# Swapping side chains on a minibinder for a carboxymuconolactone decarboxylase-like protein

The target was a carboxymuconolactone decarboxylase-like domain-containing protein from Actinomycetes.

Target sequence: MTRTPGATSSPETYKTLIALDTRLASSLGKVLYDVVKLRASQINGCAYCVDMHARDLERLGMPTRTIYGIAAWEESPFFDETQRVALAFVERLTGGIDAVDDALWDTAGTLLGEQKRTDLLIAIGTINTWNMLGITTHLHPAP

Starting binder sequence: KRTVEDVLEFLRRLQEFFEESDNVEDFNFDALRFVIMEEIQNIQDENPDSDDEDLLEFLEDFIYMESEVEDGEEMYRIVNEILEAN

A model of the two together, with the target as the first chain:
Amino acid sequence: MTRTPGATSSPETYKTLIALDTRLASSLGKVLYDVVKLRASQINGCAYCVDMHARDLERLGMPTRTIYGIAAWEESPFFDETQRVALAFVERLTGGIDAVDDALWDTAGTLLGEQKRTDLLIAIGTINTWNMLGITTHLHPAP
Amino acid sequence: KRTVEDVLEFLRRLQEFFEESDNVEDFNFDALRFVIMEEIQNIQDENPDSDDEDLLEFLEDFIYMESEVEDGEEMYRIVNEILEAN
């Protein structure tokens, strides 16, 4: 038995979610956004999402070893300061919501600016929404 | 039960939404890919024994697109071509 929520069940809501996702990708840039989406998807365990975002990063030119390194980004030398700040936000806001302390918040503002820092916060909520949809419906990569 | 026409109708609604803006080509293909494949999986699960040739061909096109297409711009173009053909 599969659960069948989807765009045909709630077309205006899905349309709005797609539009929001498009704006966030434009704001953060596709590489940074896919890095954030991949890490959040790993934490939440959305198999389809992990597969899709990893493949998208490959198509954007990210080396395979860097993509694999996202799961252990904290101990990896492959990520610049902006990527590391964004990944730190993901860790605090996925799998539970922990405080983003003043130092992390201020660092994000310095590296991203006010608009993109705000968009990053919203983006993580959006990714968690996509992950909830994929996990709850047992969405999986095509064999 | 979901049908191919249900998915096409959603894609038409989405296309109309973006035609009202100046940025239709900025459409994020990750989100579109997710939504399409969610509905494709719904159709497959609801019709596991179907021998409807048109349904099977439609499903195959989107599975190919999801698994083999090299970039999001190509995916977007193919989706628009499918809409124009149907």
């Amino acid at each position: 038995m599969t659960r069948t929520p989807g765009a045909t069940s709630s077309p205006e809501t899905y349309k709005t979610l797609i539009a929001l996702d498009t704006r966030l990708a434009s704001s953060l840039g596709k590489v940074l956004y896919d890095v954030v989406k991949l890490r959040a998807s790993q934490i939440n365990g959305c198999a389809y999402c992990v597969d899709m975002h990893a493949r998208d990063l490959e198509r954007l030119g990210m080396p395979t070893r860097t993509i694999y390194g996202i799961a252990a980004w904290e101990e990896s030398p492959f990520f610049d300061e902006t990527q590391r700040v964004a990944l730190a936000f993901v860790e605090r806001l996925t799998g539970g919501i922990d405080a983003v302390d003043d130092a992390l918040w201020d660092t994000a503002g310095t590296l991203l600016g006010e608009q993109k820092r705000t968009d990053l916060l919203i983006a993580i909520g959006t990714i968690n929404t996509w992950n909830m949809l994929g996990i709850t419906t047992h969405l999986h990569p095509a064999p | 039960k979901r049908t191919v026409e249900d998915v096409l109708e959603f894609l038409r609604r989405l296309q109309e939404f973006f035609e009202e803006s100046d940025n239709v080509e900025d459409f994020n293909f990750d989100a579109l890919r997710f939504v399409i494949m969610e509905e494709i999986q719904n159709i497959q699960d609801e019709n596991p024994d179907s021998d409807d040739e048109d349904l099977l061909e439609f499903l195959e096109d989107f599975i190919y697109m999801e698994s083999e297409v090299e970039d999001g711009e190509e995916m977007y173009r193919i989706v628009n071509e499918i809409l124009e053909a149907n």

All structures here were computed, so every effect on binding is a prediction rather than a measurement.

## Candidate 1: R13F

For the R13F variant, the predicted strength of binding grew greatly over the starting design. R13, in the binder's first helix, had only grazed the target's P11 and K15. Phenylalanine settled against both and also reached A7, Y14 and I18 on the target. This largely nonpolar patch probably suited an aromatic ring better than a flexible, charged side chain. The variant became the template, the design on which further swaps were made.

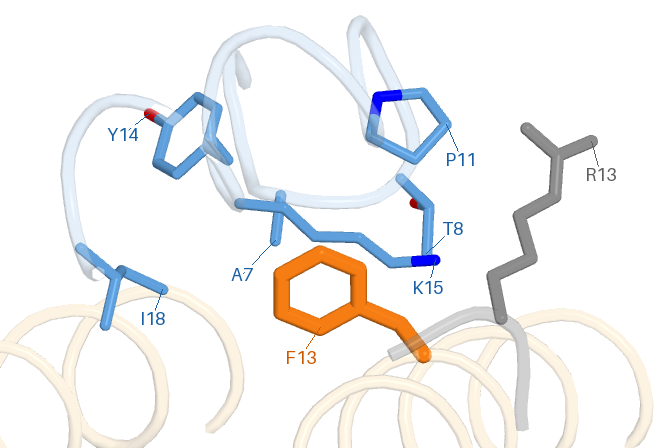
R13F near target P11, Y14, K15 and I18, with the old side chain in gray laid onto the new pose, the new one in orange and target residues in blue. The close-ups each come from a single predicted structure, whose polar contacts are dashed; the text counts only contacts that most of the models share.

## Candidate 2: E20W+M37A

Consider E20W+M37A. Relative to the template, predicted affinity was sharply lowered. In the first helix, tryptophan lay against the target's K15 and A19 but gave up the salt bridge to K15. In the second, alanine still touched the target's Y48 but fell short of L139. Either loss could have mattered, and neither swap was kept.

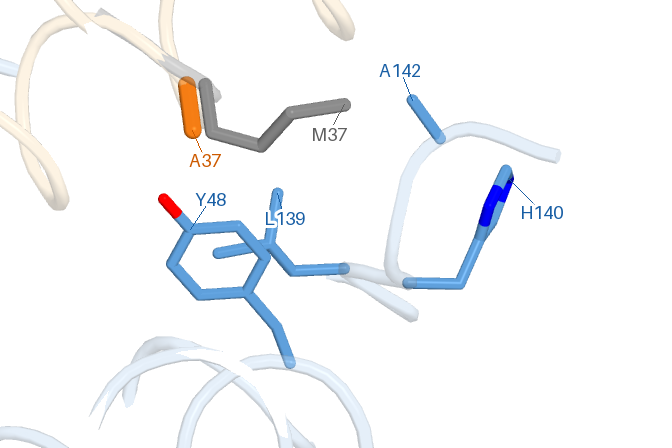
M37A beside target Y48, L139, H140 and A142.

## Candidate 3: N28S+E38Q

What N28S+E38Q produced was weaker predicted binding, so the template stayed. Serine in the binder's loop preserved a hydrogen bond to target D21. Glutamine in the second helix hydrogen-bonded to target Y14 and T137 but no longer rested against Y14, and the binder's F13 also lost touch with that tyrosine. Looser packing there may explain the decline, though the swaps were not separated.

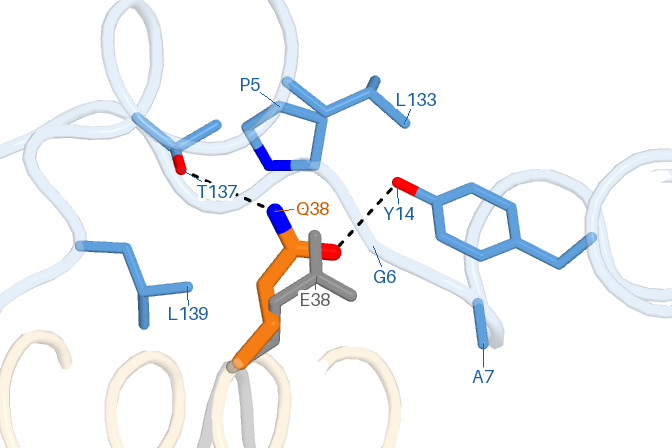
E38Q among target Y14, L133, T137 and L139.

## Candidate 4: F34V+M37Y

In silico, F34V+M37Y lowered affinity substantially. F34, on the binder's second helix, had filled a hydrophobic pocket lined by the target's Y48, C49, W130, L133, G134 and L139. Valine reached only Y48, M52 and W130. The new tyrosine added hydrogen bonds to the target backbone at H140 and A142, apparently too little to offset an underfilled pocket.

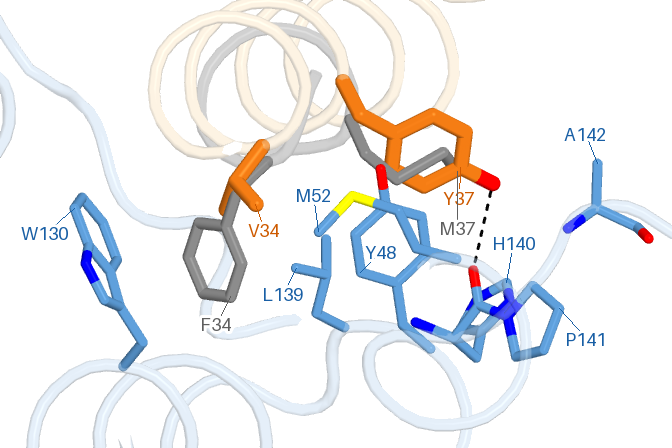
F34V+M37Y with target Y48, M52, W130, L139, H140 and A142.

## Candidate 5: D30Y+S67Q

Under D30Y+S67Q, modelled binding was essentially unaffected, and the template stood. D30, in the binder's second helix, had formed a salt bridge with target K37 while sitting close to the target's acidic D34 and D56. Tyrosine removed attraction and repulsion together and added packing against target D21 and Y33, perhaps an even trade. Binder position 67 bonded to target R59 through its backbone, which glutamine did just as serine had.

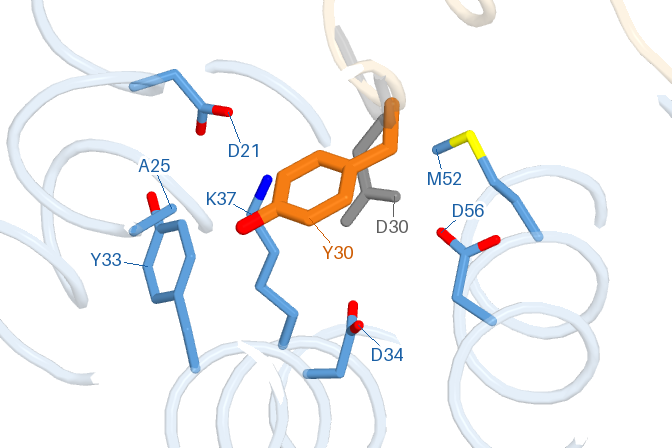
D30Y near target D21, Y33, D34, K37 and D56.

## Candidate 6: E16D+F34I

For the E16D+F34I variant, the computed strength of binding shrank. Isoleucine was hydrophobic but missed the target's C49, L133, G134 and L139, suggesting that the pocket needed size and shape as well as greasiness. In the first helix, the shorter aspartate lost a salt bridge to target K15, which may have added to the cost.

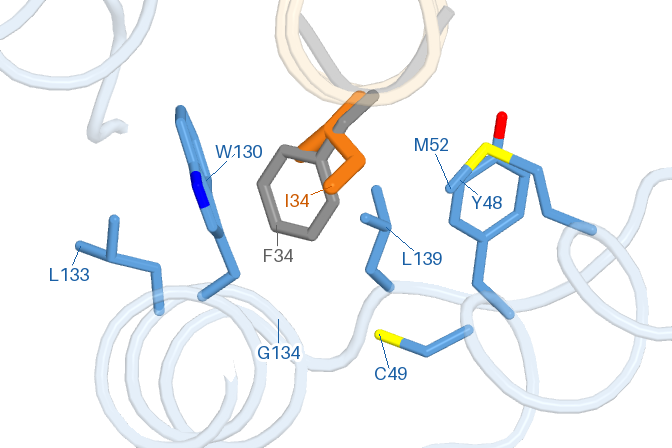
F34I with target Y48, M52, W130, L133 and L139.

## Candidate 7: D26E+R33I

Consider D26E+R33I. Compared with the template, this binder's expected affinity was lowered. R33, on the binder's second helix, had made a salt bridge to target D56 and a backbone hydrogen bond to target Y48. Isoleucine retained only the contact with target M52. Loop position 26 merely brushed target T22 with either acid, making the lost arginine the likelier cause.

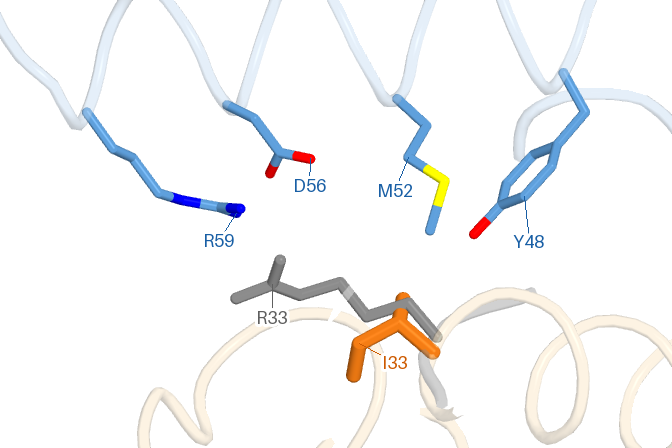
R33I beside target Y48, M52, D56 and R59.

## Candidate 8: F17V+F27V

What F17V+F27V produced in the model was tighter binding, and the pair entered the template. V17 in the binder's first helix touched target K15 and I18, as phenylalanine had, while loop position 27 stayed at the fringe of the interface. Elsewhere, binder F10 gained contact with target T8, and binder E20 with target K15. These small shifts did not clearly explain the gain.

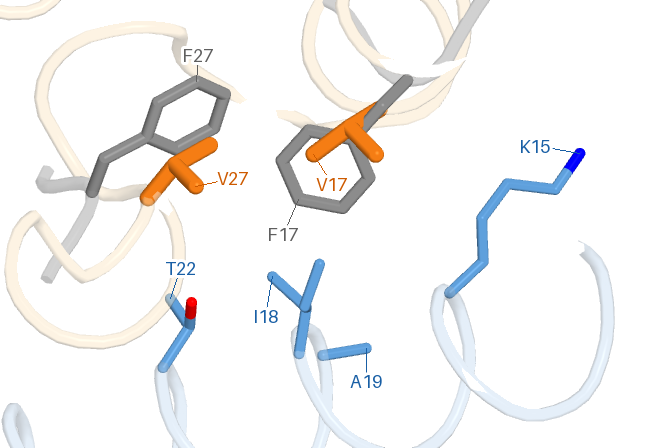
F17V+F27V near target K15, I18, A19 and T22.

## Candidate 9: F34M+E70Q

In silico, F34M+E70Q reduced affinity relative to the new template. Methionine reached the target's L133 and L139 but missed C49, M52 and G134, so a flexible chain seemed an incomplete substitute for the ring. Glutamine at binder loop position 70 stayed against target R59 without the former salt bridge, another possible cost.

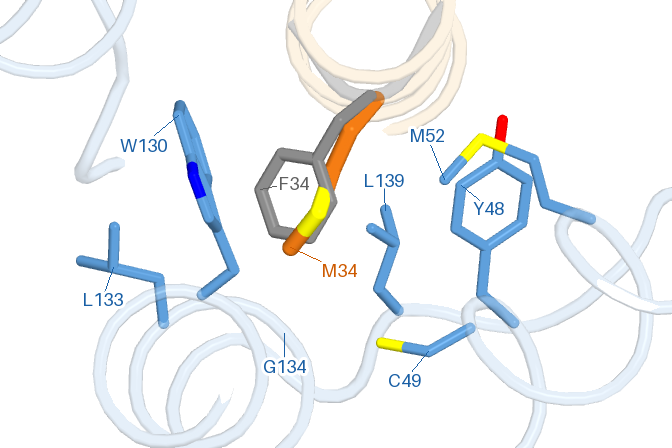
F34M among target C49, M52, W130, L133 and L139.

## Candidate 10: F13N+E20D

Under F13N+E20D, predicted binding was far worse. The small, polar asparagine only skimmed the target's A7, T8 and P11, abandoning the ring's contacts with Y14, K15 and I18. Aspartate at binder position 20 maintained the salt bridge to target K15, which pointed to position 13 as the main problem.

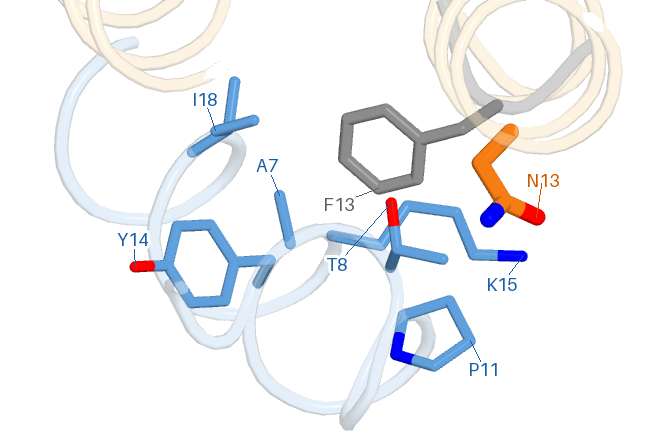
F13N beside target A7, P11, Y14, K15 and I18.

## Candidate 11: F34A+D45L

For the F34A+D45L variant, the modelled strength of binding shrank steeply. Of the whole target pocket, alanine touched just M52. Leucine, farther along the binder's second helix, met target T2 as aspartate had, so the emptied pocket probably accounted for most of the drop.

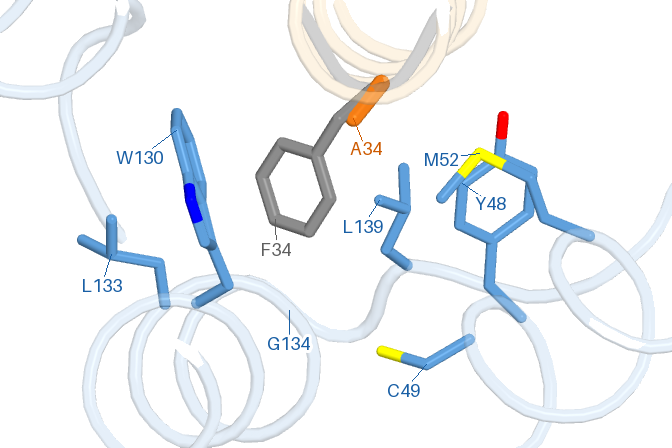
F34A with target Y48, M52, W130 and L139.

## Candidate 12: E38Y+E66W

Consider E38Y+E66W. Against the template, computed affinity was lowered. Tyrosine found hydrogen bonds to target T137 and the backbone of L133 but lost the one to Y14. Tryptophan, on the binder's third helix, kept a hydrogen bond to target Y48 while forfeiting a salt bridge to target R55. The bulky rings apparently did not repay what the glutamates had supplied.

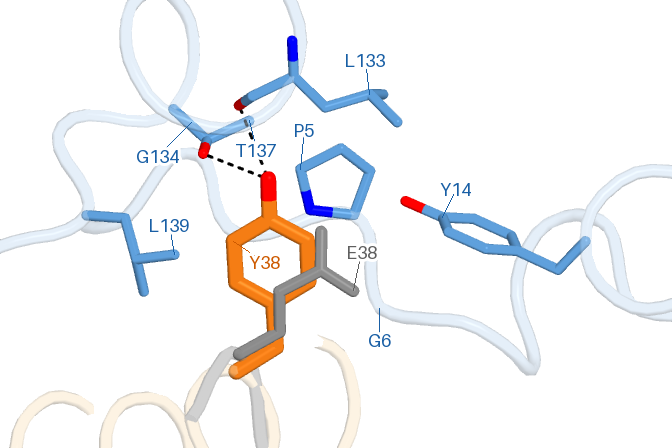
E38Y near target G6, Y14, L133, T137 and L139.

## Candidate 13: F13W

What F13W produced was essentially unaltered predicted binding. Tryptophan covered the same target patch as phenylalanine and added a hydrogen bond to the backbone of target P11. Meanwhile, the binder's F10 and V17 lost contact with target T8 and I18, respectively, possibly cancelling any benefit. The patch seemed to accept either ring, and the template kept phenylalanine.

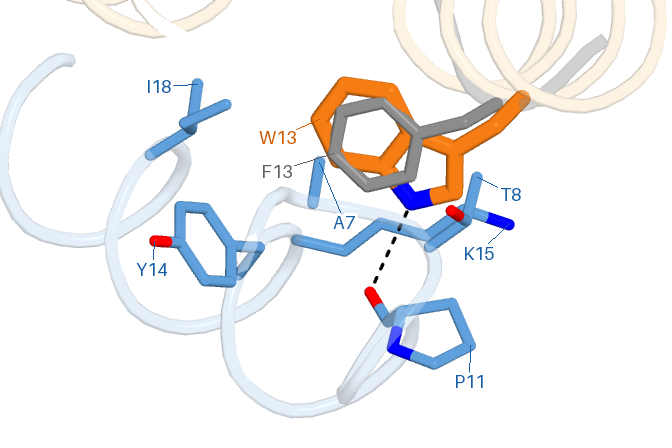
F13W with target A7, P11, Y14, K15 and I18.

## Candidate 14: F34G

In silico, F34G lowered affinity drastically. With no side chain, glycine offered only a backbone hydrogen bond to target Y48, and the binder's E38 also lost its hold on target Y14. Because this swap came alone, it gave the clearest evidence for the importance of F34. The vacant pocket was the likely reason, though glycine can also destabilize a helix.

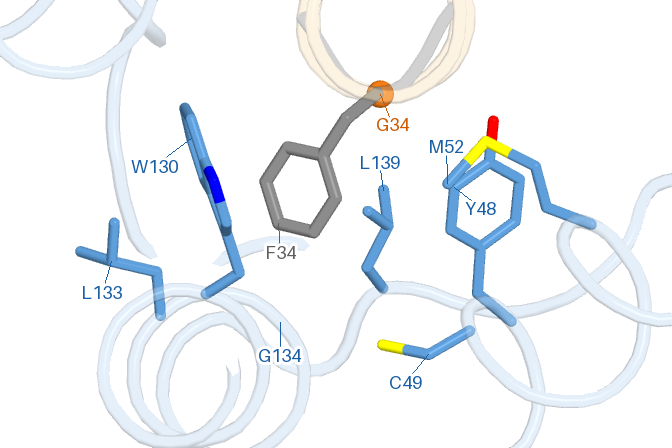
F34G among target Y48, C49, W130, L133 and L139.

## Candidate 15: N28S+D30S

Under N28S+D30S, predicted binding was better, and both serines joined the template. Binder S28 preserved hydrogen bonds to target D21 and T22. Binder S30 replaced the salt bridge to target K37 with a hydrogen bond and removed a negative charge near target D34 and D56. That relief may have helped: tyrosine had also removed the charge in candidate 5, but without a polar link to K37. Neither serine was tested alone, so the credit belonged to the pair.

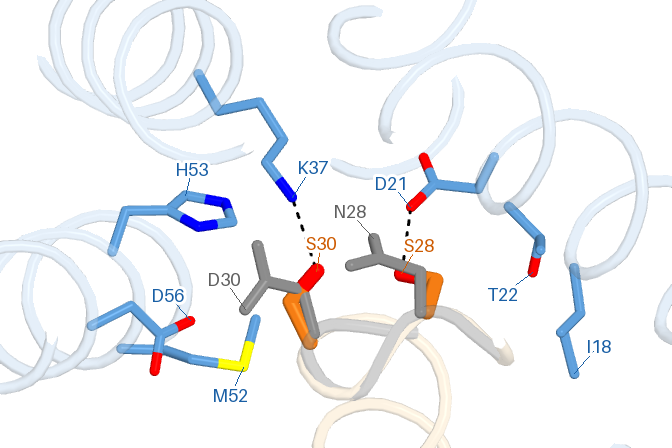
N28S+D30S near target D21, T22, K37, M52 and D56.

## Candidate 16: F13D+D45E

For the F13D+D45E variant, the expected strength of binding shrank far below that of the updated template. Aspartate formed a salt bridge with target K15 but surrendered contact with the target's A7, P11, Y14 and I18. A charge pair seemed a poor replacement for broad nonpolar packing. Glutamate at binder position 45 also drew back from target T2.

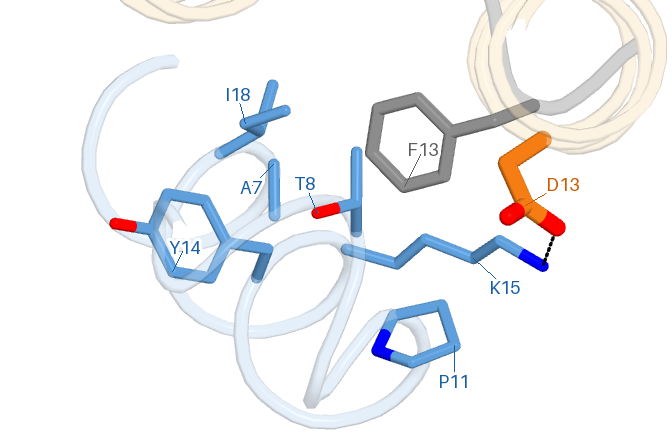
F13D beside target P11, Y14, K15 and I18.

## Candidate 17: R2S+E70V

Consider R2S+E70V. Relative to the template, modelled affinity was lowered. Both positions sat in binder loops, where R2 had hydrogen-bonded to target T8 and E70 had leaned on target R59. Neither shorter replacement made a lasting contact, suggesting that reach mattered at one or both of these outlying sites.

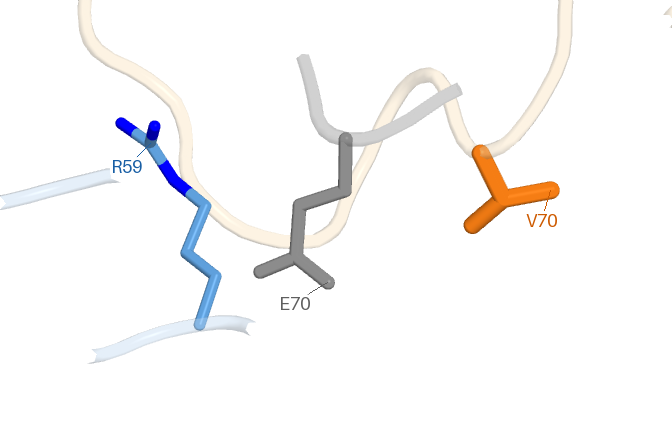
E70V with target R59.

## Candidate 18: S28D+F34D

What S28D+F34D produced was much weaker computed binding. Aspartate at binder position 34 touched only target W130 and brought a charge to the hydrophobic pocket, where shedding its water would probably be costly. The other aspartate gained a salt bridge to target K37 but exchanged a hydrogen bond with target D21 for a close approach of like charges.

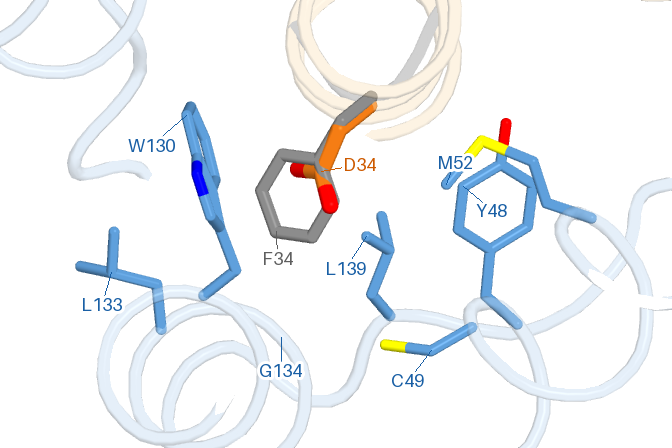
F34D among target Y48, M52, W130, L133 and L139.

## Candidate 19: E16D+F58L

In silico, E16D+F58L left affinity about the same, and the template was retained. Unlike in candidate 6, aspartate at binder position 16 held on to the salt bridge with target K15. Position 58, in the binder's third helix, made no consistent target contact with either side chain, which fitted the neutral result.

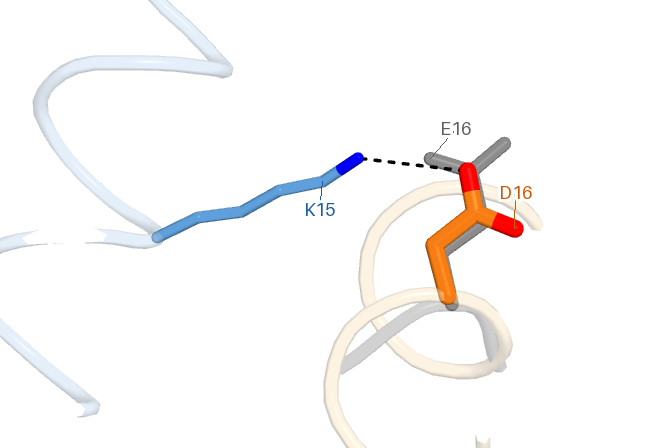
E16D beside target K15.

## What the predictions favored

The best design overall was candidate 15, carrying R13F+F17V+F27V+N28S+D30S. It was predicted to bind far better than the starting design, and its interface was modelled with confidence.

Final binder sequence: KRTVEDVLEFLRFLQEVFEESDNVEDVSFSALRFVIMEEIQNIQDENPDSDDEDLLEFLEDFIYMESEVEDGEEMYRIVNEILEAN

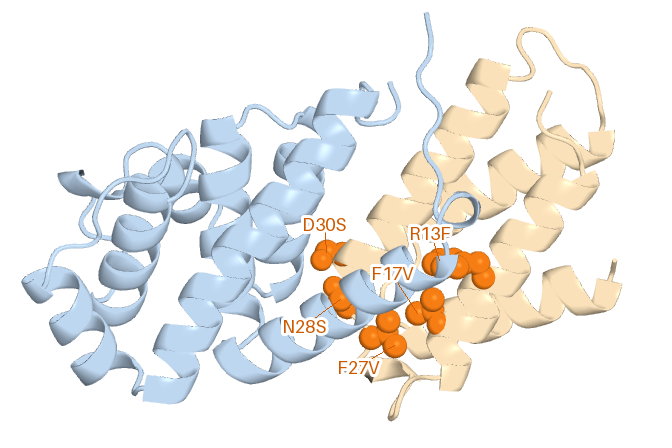
The whole final complex, with the target in pale blue, the binder in pale orange and side chains that differ from the start as orange spheres.

Above all, the predictions favored two aromatic anchors on the binder. Position 13 needed phenylalanine or tryptophan to cover the target patch around P11, Y14 and I18. Position 34 did best with phenylalanine in the pocket around target Y48, W130, L133 and L139. Every candidate that replaced it fell behind, although those with isoleucine or methionine fell less far.

Around the anchors, the evidence came from paired swaps and was less certain. The models preferred valines at binder positions 17 and 27 and small, neutral serines at 28 and 30. They also supported keeping binder M37 against target Y48 and L139, along with well-matched polar partners: binder acids near target K15, binder R33 opposite target D56, binder E38 at target Y14 and binder E66 at target R55. The changes to avoid were small, polar or charged residues at either anchor and, more tentatively, trading those polar partnerships for bulk or shortening both R2 and E70 in the binder's loops.